# Side-chain edits in a minibinder against a Dyella DNA primase

The starting design was an 83-residue minibinder that laid a β-sheet and its loops against DNA primase from an unclassified Dyella. The target sequence may represent a single domain of the enzyme.

Target: MTFRTINESTLPRNWRKRLPRPMDYYPSELRALRRTYPGGIEGHCPFCGDRHRALKVDLRGAERHWRCFACDQQGDIVDFHHRKAGLSFESAVLSLMEMR

Starting design: NSPSRREVMRRVREVAERFANAPPPPTGVNEQRVVVDEYTVDVLANIESGLWLGFVKIKGGEEEAVMANSPDEFLRKVDEILN

Predicted starting complex, target first:
Amino acid sequence: MTFRTINESTLPRNWRKRLPRPMDYYPSELRALRRTYPGGIEGHCPFCGDRHRALKVDLRGAERHWRCFACDQQGDIVDFHHRKAGLSFESAVLSLMEMR
Amino acid sequence: NSPSRREVMRRVREVAERFANAPPPPTGVNEQRVVVDEYTVDVLANIESGLWLGFVKIKGGEEEAVMANSPDEFLRKVDEILN
Repeated sequence: MTFRTINESTLPRNWRKRLPRPMDYYPSELRALRRTYPGGIEGHCPFCGDRHRALKVDLRGAERHWRCFACDQQGDIVDFHHRKAGLSFESAVLSLMEMR
Repeated sequence: NSPSRREVMRRVREVAERFANAPPPPTGVNEQRVVVDEYTVDVLANIESGLWLGFVKIKGGEEEAVMANSPDEFLRKVDEILN
């Protein structure tokens, strides 16, 4: 029997379902925004010195995933936000939920 | 002022109207590319959030991105780029 409650008690239940879609977050966070293939965008990676639009996002992606092909960093929307904003994991989740 | 510019703008307006009146797709993003002669406009919208995203390219030029919080603002920004 497992009693691993969601004792990340500072986060609301079902917070994963309350995160913004990629389209509602990534376009405003990227510089030099450009269209790739249908549903795809690219821009400068905020985490390295890339100036060749190496950061890629699929706006239709259910996993909210990003990847930089210059520095090989990648993650989901919480990883991106927490790193870019300098927030803790919990603060990044709360911040993202306010964007809807 | 060219006929091609007026036509691409007319079709972009039709796409925006259709997106604003359609139920959201499973992906949450409506998307369509409009091409008329030298003009290419990609129209993307999340109707639930009200965010509009566009990519406007005139052949031989650089692609320009626009973001807007309403279809009217979106159409104005696209129109400004095409002028």

All structures and outcomes described here were computed, and none was measured in an experiment.

On a target helix, binder Val29, Leu44 and Leu51 covered Met23, binder Asn46 and Ser49 hydrogen-bonded to Asp24, and binder Leu53 and Met67 lay against Pro27. Nearby, binder Phe55 and Ala65 met target Leu33, while binder Glu31, Asp42 and Glu63 surrounded target Arg35. Binder Thr27 reached target Arg21 and Arg60 from a loop.

Every edit was made in the binder, and each mutant was compared with the parent, meaning the best design up to that point.

## 1. A45I and N46K

Both edits fell in the binder's second strand, where Ala45 grazed target Met23 and Asn46 hydrogen-bonded to target Asp24. The mutant scored far below the parent and could not be placed reliably on the target. Lysine may have been too long to reproduce the hydrogen bond, or isoleucine too bulky for its site, but the effects were not separated.

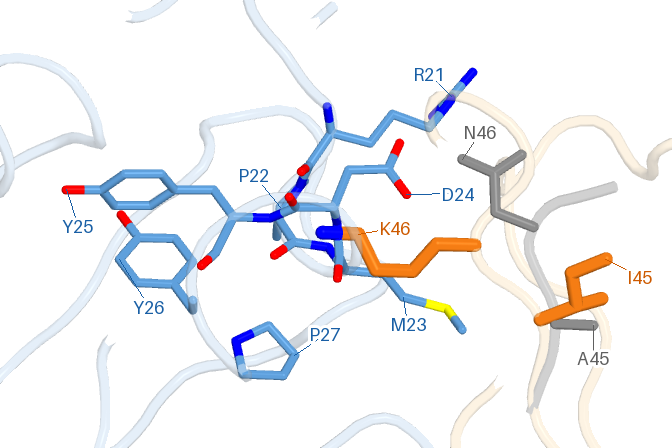
A45I and N46K, laid onto the parent's pose near target Met23 and Asp24, with old side chains in gray, new ones in orange and target residues in blue. Each close-up shows one of several predicted models, with close polar atoms joined by dashes; the text follows the consensus of the predictions, so the two can differ.

## 2. P26M and F55A

Binder Pro26, in a loop, brushed target Arg21, while Phe55, in the third strand, lay against target Leu33, Arg34, Arg35 and Ile41. These edits were predicted to destabilize the complex greatly, and no dependable binding mode emerged. Removing the ring probably emptied a broad nonpolar contact, although losing proline may also have loosened the loop.

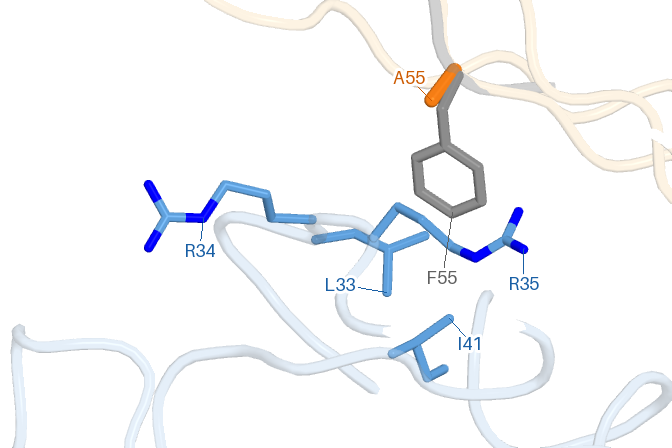
F55A, laid onto the parent's pose beside target Leu33, Arg34, Arg35 and Ile41.

## 3. T27Q and E31W

Binder Thr27 touched target Arg60 and made a backbone hydrogen bond to target Arg21; Glu31, in the first strand, formed a salt bridge with target Arg35. The mutant came out behind in the prediction, with its position on the target uncertain. Tryptophan cannot form that salt bridge, a plausible cost, though T27Q may have contributed.

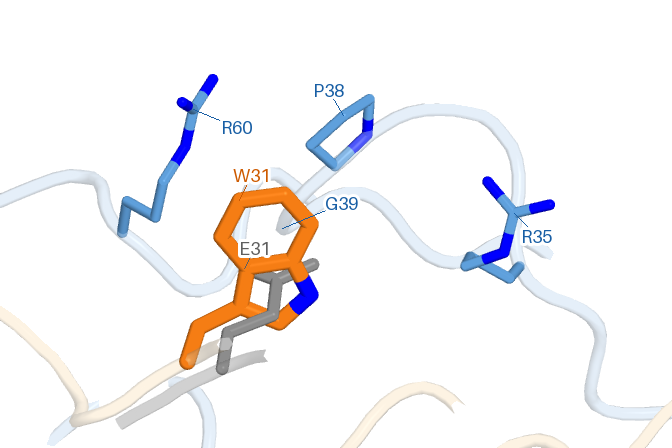
E31W near target Arg35, Pro38, Gly39 and Arg60.

## 4. E31Q and D42E

Binder Glu31 and Asp42, on neighboring strands, both formed salt bridges with target Arg35. Editing them together was expected to hurt badly, and left no trustworthy arrangement of the complex. One edit removed a charge and the other moved a charge outward by one carbon, suggesting that the arginine needed both acids, precise spacing, or both.

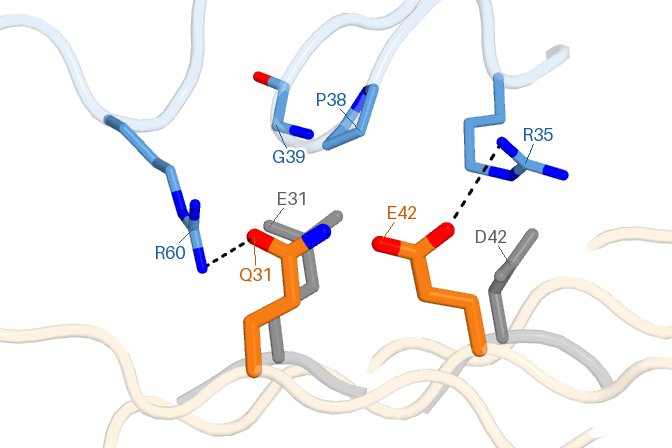
E31Q and D42E with target Arg35, Pro38, Gly39 and Arg60.

## 5. M67I and P71L

Binder Met67, in the fourth strand, rested against target Pro27 and Ser28, whereas Pro71, in the second helix, had no persistent target contact. The pair was predicted to stabilize the complex substantially, and this mutant became the parent.

Ile67 touched the same two residues and Leu71 stayed off the interface, so the contacts did not explain the gain. Isoleucine favors strands and leucine favors helices, so either might have steadied the binder's fold.

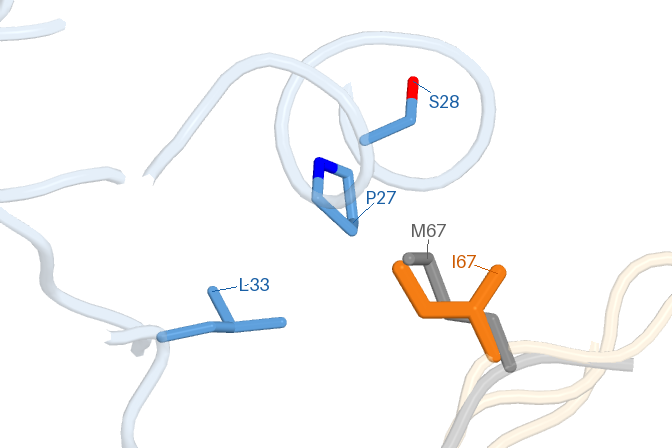
M67I beside target Pro27, Ser28 and Leu33.

## 6. E63D

In the new parent, binder Glu63 reached from a loop to lie along target Arg34 and Arg35 and hydrogen-bond to the Arg35 backbone. The aspartate mutant scored below the parent.

Asp63 kept the hydrogen bond and the Arg34 contact but no longer lay along Arg35, suggesting that glutamate's extra length was useful. Gains elsewhere, between binder Thr27 and target Arg60 and in a salt bridge from binder Glu62 to target Arg53, did not compensate.

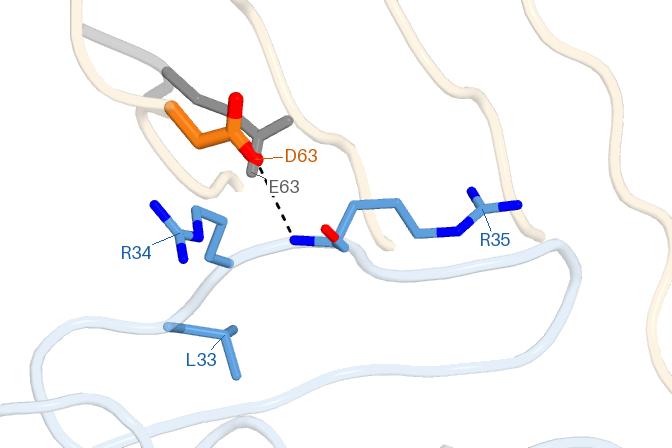
E63D next to target Leu33, Arg34 and Arg35.

## 7. A45Y

This mutant placed tyrosine at binder Ala45, which had only marginal contact with target Met23. It came out far behind in the prediction. Tyr45 touched Met23 just as lightly, leaving the loss unexplained by contacts. Because strand side chains alternate between faces, position 45 probably pointed away from the target, where a ring could crowd the binder's own core.

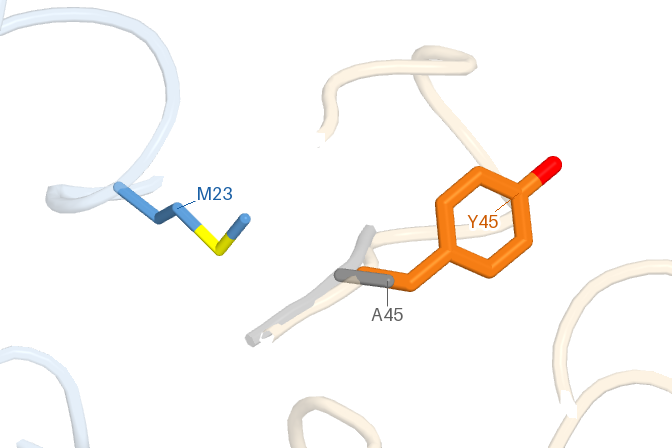
A45Y with target Met23.

## 8. S49N and A65N

Binder Ser49 hydrogen-bonded to target Asp24 from a loop, and Ala65, in the fourth strand, sat against target Leu33. The two asparagines were predicted to destabilize the complex severely.

Asn49 kept the hydrogen bond and pressed closer against Asp24, and Asn65 still met Leu33. Binder Glu31 gained a contact with target Tyr37, but binder Phe55 lost target Ile41. A larger, polar group at 65 may have disturbed the nonpolar patch, although S49N could share responsibility.

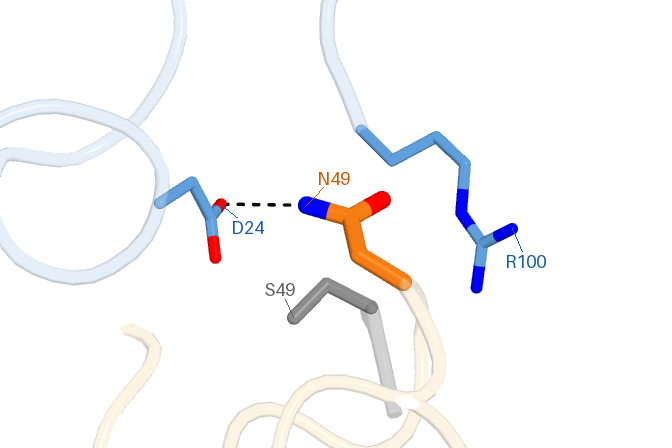
S49N with target Asp24 and Arg100.

## 9. E63A

Alanine replaced binder Glu63, which touched target Arg34 and Arg35 and hydrogen-bonded to the latter's backbone. The edit was expected to hurt. Ala63 made no lasting target contact, and the salt bridge from binder Glu62 to target Arg53 reappeared without making up the loss. As with aspartate, the shorter side chain apparently lacked the necessary reach.

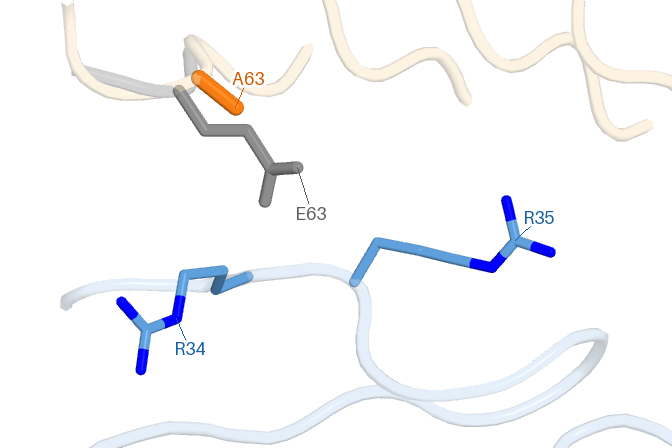
E63A beside target Arg34 and Arg35.

## 10. N46K

Here N46K was made alone, at a binder residue that now touched target Met23 as well as hydrogen-bonding to target Asp24. The mutant scored far below the parent, and its docking was unresolved. N46K could therefore have accounted for the first mutant's loss by itself. A short amide seemingly suited this site better than a long cation, despite the negative charge on Asp24.

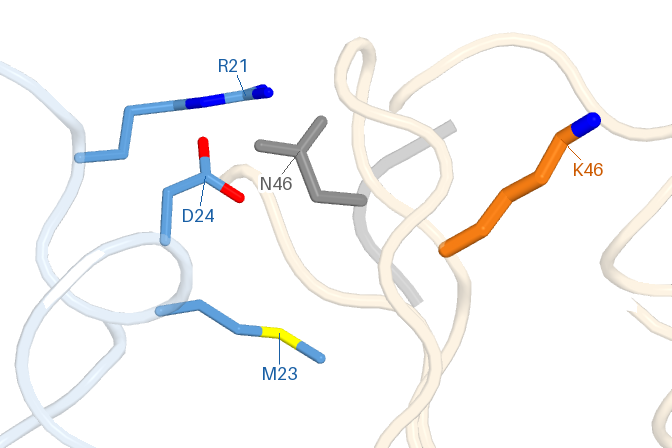
N46K near target Arg21, Met23 and Asp24.

## 11. L51Y and E63K

Binder Leu51, in the third strand, covered target Met23, while Glu63 lay along target Arg34 and Arg35. The prediction put this mutant far behind, without a credible placement on the target. Lysine brought a positive charge toward two arginines and could not accept the backbone hydrogen bond. Tyrosine may separately have crowded the target helix.

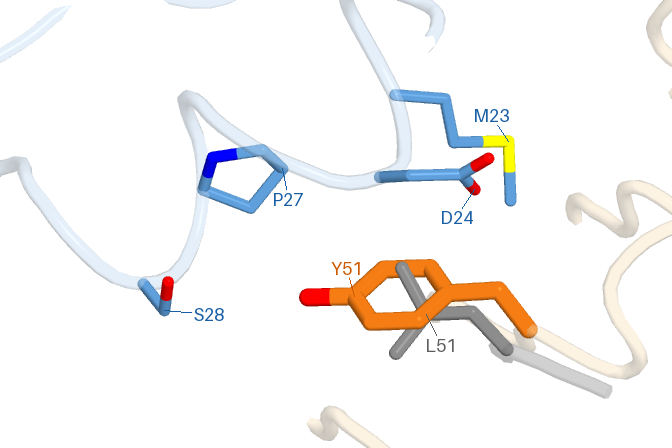
L51Y with target Met23, Asp24, Pro27 and Ser28.

## 12. N30T

Binder Asn30, in the first strand, had no regular contact with the target. The threonine mutant scored above the parent and replaced it. Thr30 also stayed clear of the target, so any benefit was presumably indirect. Threonine's preference for strands may have steadied the segment carrying binder Val29 and Glu31.

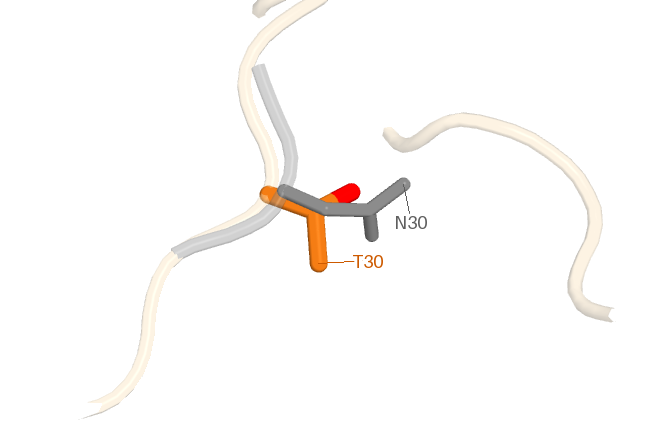
N30T, with no target residue close enough to be drawn.

## 13. P26A and A65D

Binder Pro26 lightly touched target Arg21, and binder Ala65 met target Leu33. These edits were expected to hurt considerably. Both contacts persisted, so the contact pattern alone gave no explanation. A carboxylate against leucine is likely to be costly, consistent with the earlier asparagine mutant, but neither edit at 65 was tested alone.

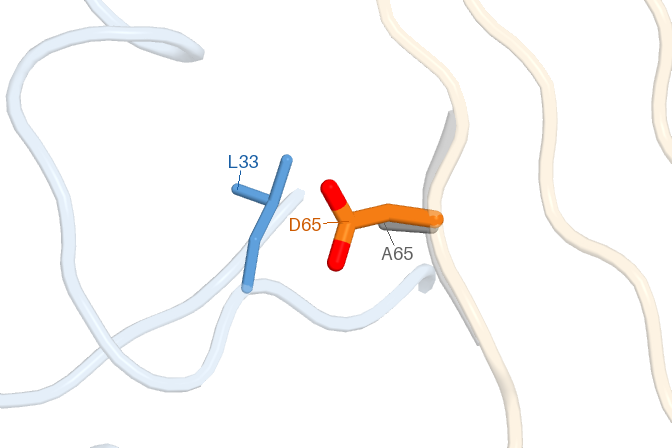
A65D against target Leu33.

## 14. A45L

Leucine replaced binder Ala45, at the fringe of target Met23. The edit was predicted to destabilize the complex markedly. Leu45 still only skimmed Met23, while binder Glu31 lost the contact with target Pro38 and the hydrogen bond to the target Gly39 backbone that it made in this parent. Together with the tyrosine result, this suggested that bulk at 45 distorted the sheet.

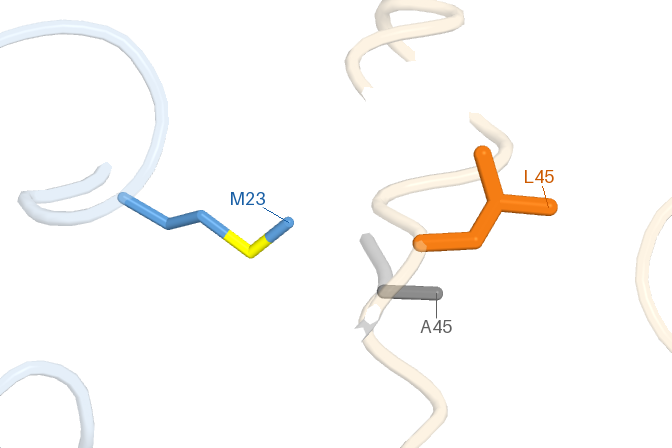
A45L with target Met23.

## 15. S49R and L53G

Binder Ser49 hydrogen-bonded to target Asp24, and Leu53, in the third strand, lay against target Pro27. The mutant scored far below the parent and had no well-defined bound position. Glycine removed a nonpolar contact and probably weakened the strand, while arginine may have been too large for the serine's site. Either could have caused the loss.

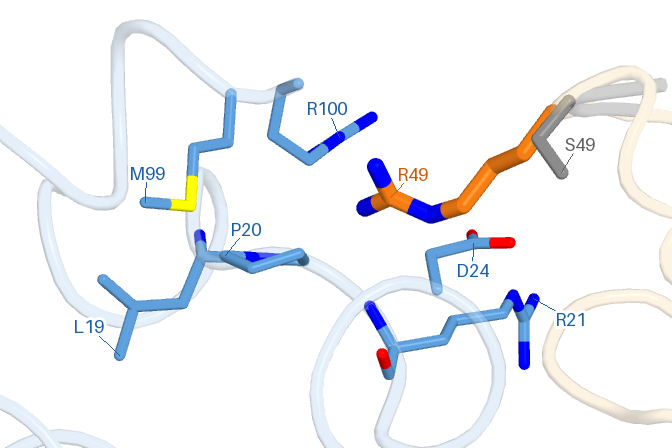
S49R, laid onto the parent's pose near target Arg21, Asp24, Met99 and Arg100.

## 16. R33K and F55Y

Binder Arg33, in the first strand, just reached target Arg35, and binder Phe55 contacted target Leu33, Arg34, Arg35 and Ile41. The mutant came out far behind in the prediction, and its orientation on the target was unreliable. Although both edits were conservative, the site may have had no room or partner for tyrosine's hydroxyl. An effect of R33K could not be excluded.

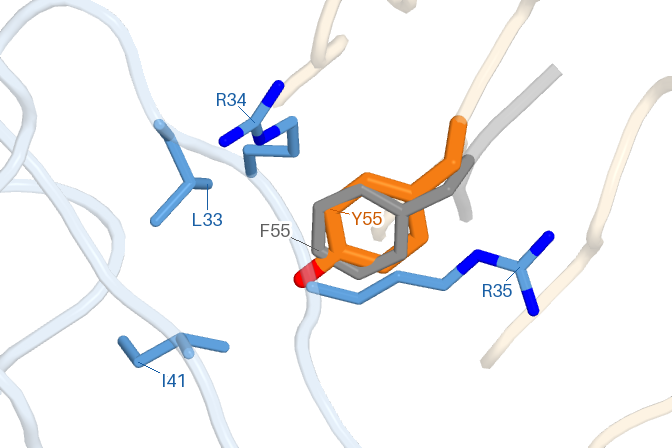
F55Y among target Leu33, Arg34, Arg35 and Ile41.

## 17. L51N and F74L

Binder Leu51 rested against target Met23, while Phe74, in the second helix, made no sustained target contact. The mutant came out ahead in the prediction and was kept.

Asn51 exchanged the Met23 contact for a hydrogen bond to target Asp24, joining binder Asn46 and Ser49 around that carboxylate. Leu74 remained away from the target. The added hydrogen bond was a plausible source of the gain, but altered packing within the binder could also have contributed.

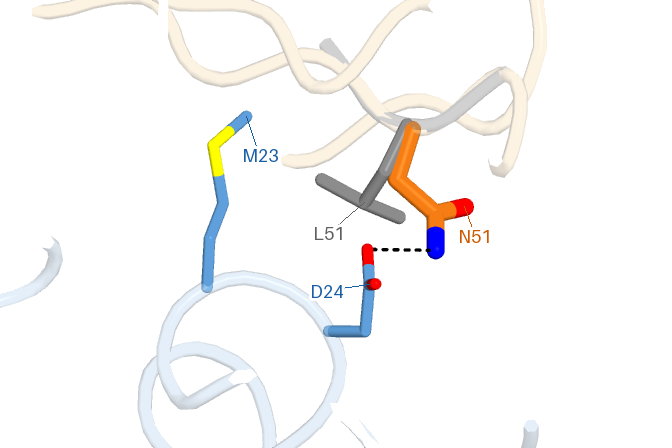
L51N beside target Met23 and Asp24.

## The best design and what the target favors

The best design was the mutant from trial 17, which carried N30T, L51N, M67I, P71L and F74L. It scored far above the starting design, and its interface was predicted with confidence.

Final design: NSPSRREVMRRVREVAERFANAPPPPTGVTEQRVVVDEYTVDVLANIESGNWLGFVKIKGGEEEAVIANSLDELLRKVDEILN

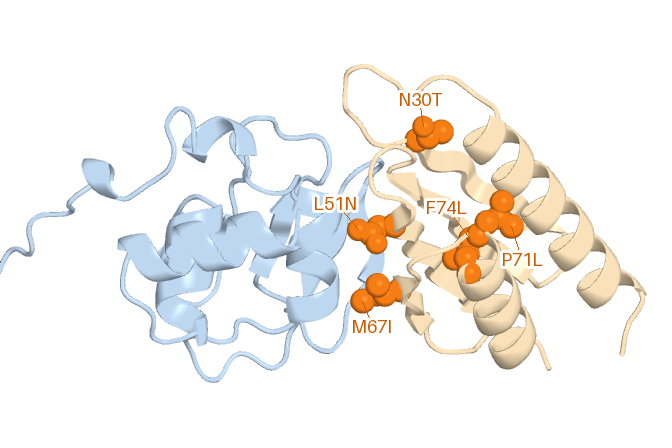
The whole final complex, with the target in pale blue, the binder in pale orange and side chains that differ from the start as orange spheres.

The predictions favored nonpolar cover for target Met23 and Pro27, supplied by binder Val29, Leu44, Leu53 and Ile67. Target Asp24 was best served by short, neutral hydrogen-bond donors: binder Asn46, Ser49 and Asn51. The patch around target Leu33 and Ile41 appeared to suit phenylalanine at binder position 55, with alanine at 65, although both preferences rested on paired edits.

Around target Arg35, the predictions favored acids of the right length. Binder Glu31 and Asp42 formed salt bridges with it, and binder Glu63 hydrogen-bonded to its backbone. Glu31 also engaged target Arg60, Pro38 and Gly39, while binder Thr27 held target Arg21 and Arg60. Away from the interface, the strand-forming threonine was favored at binder position 30.

The predictions argued most directly against bulk at binder position 45, lysine at 46 and shorter side chains at 63. Less certainly, they argued against polar groups at 65, replacing Phe55, stripping the side chain from 53, and removing or reversing the negative charges facing the target's arginines.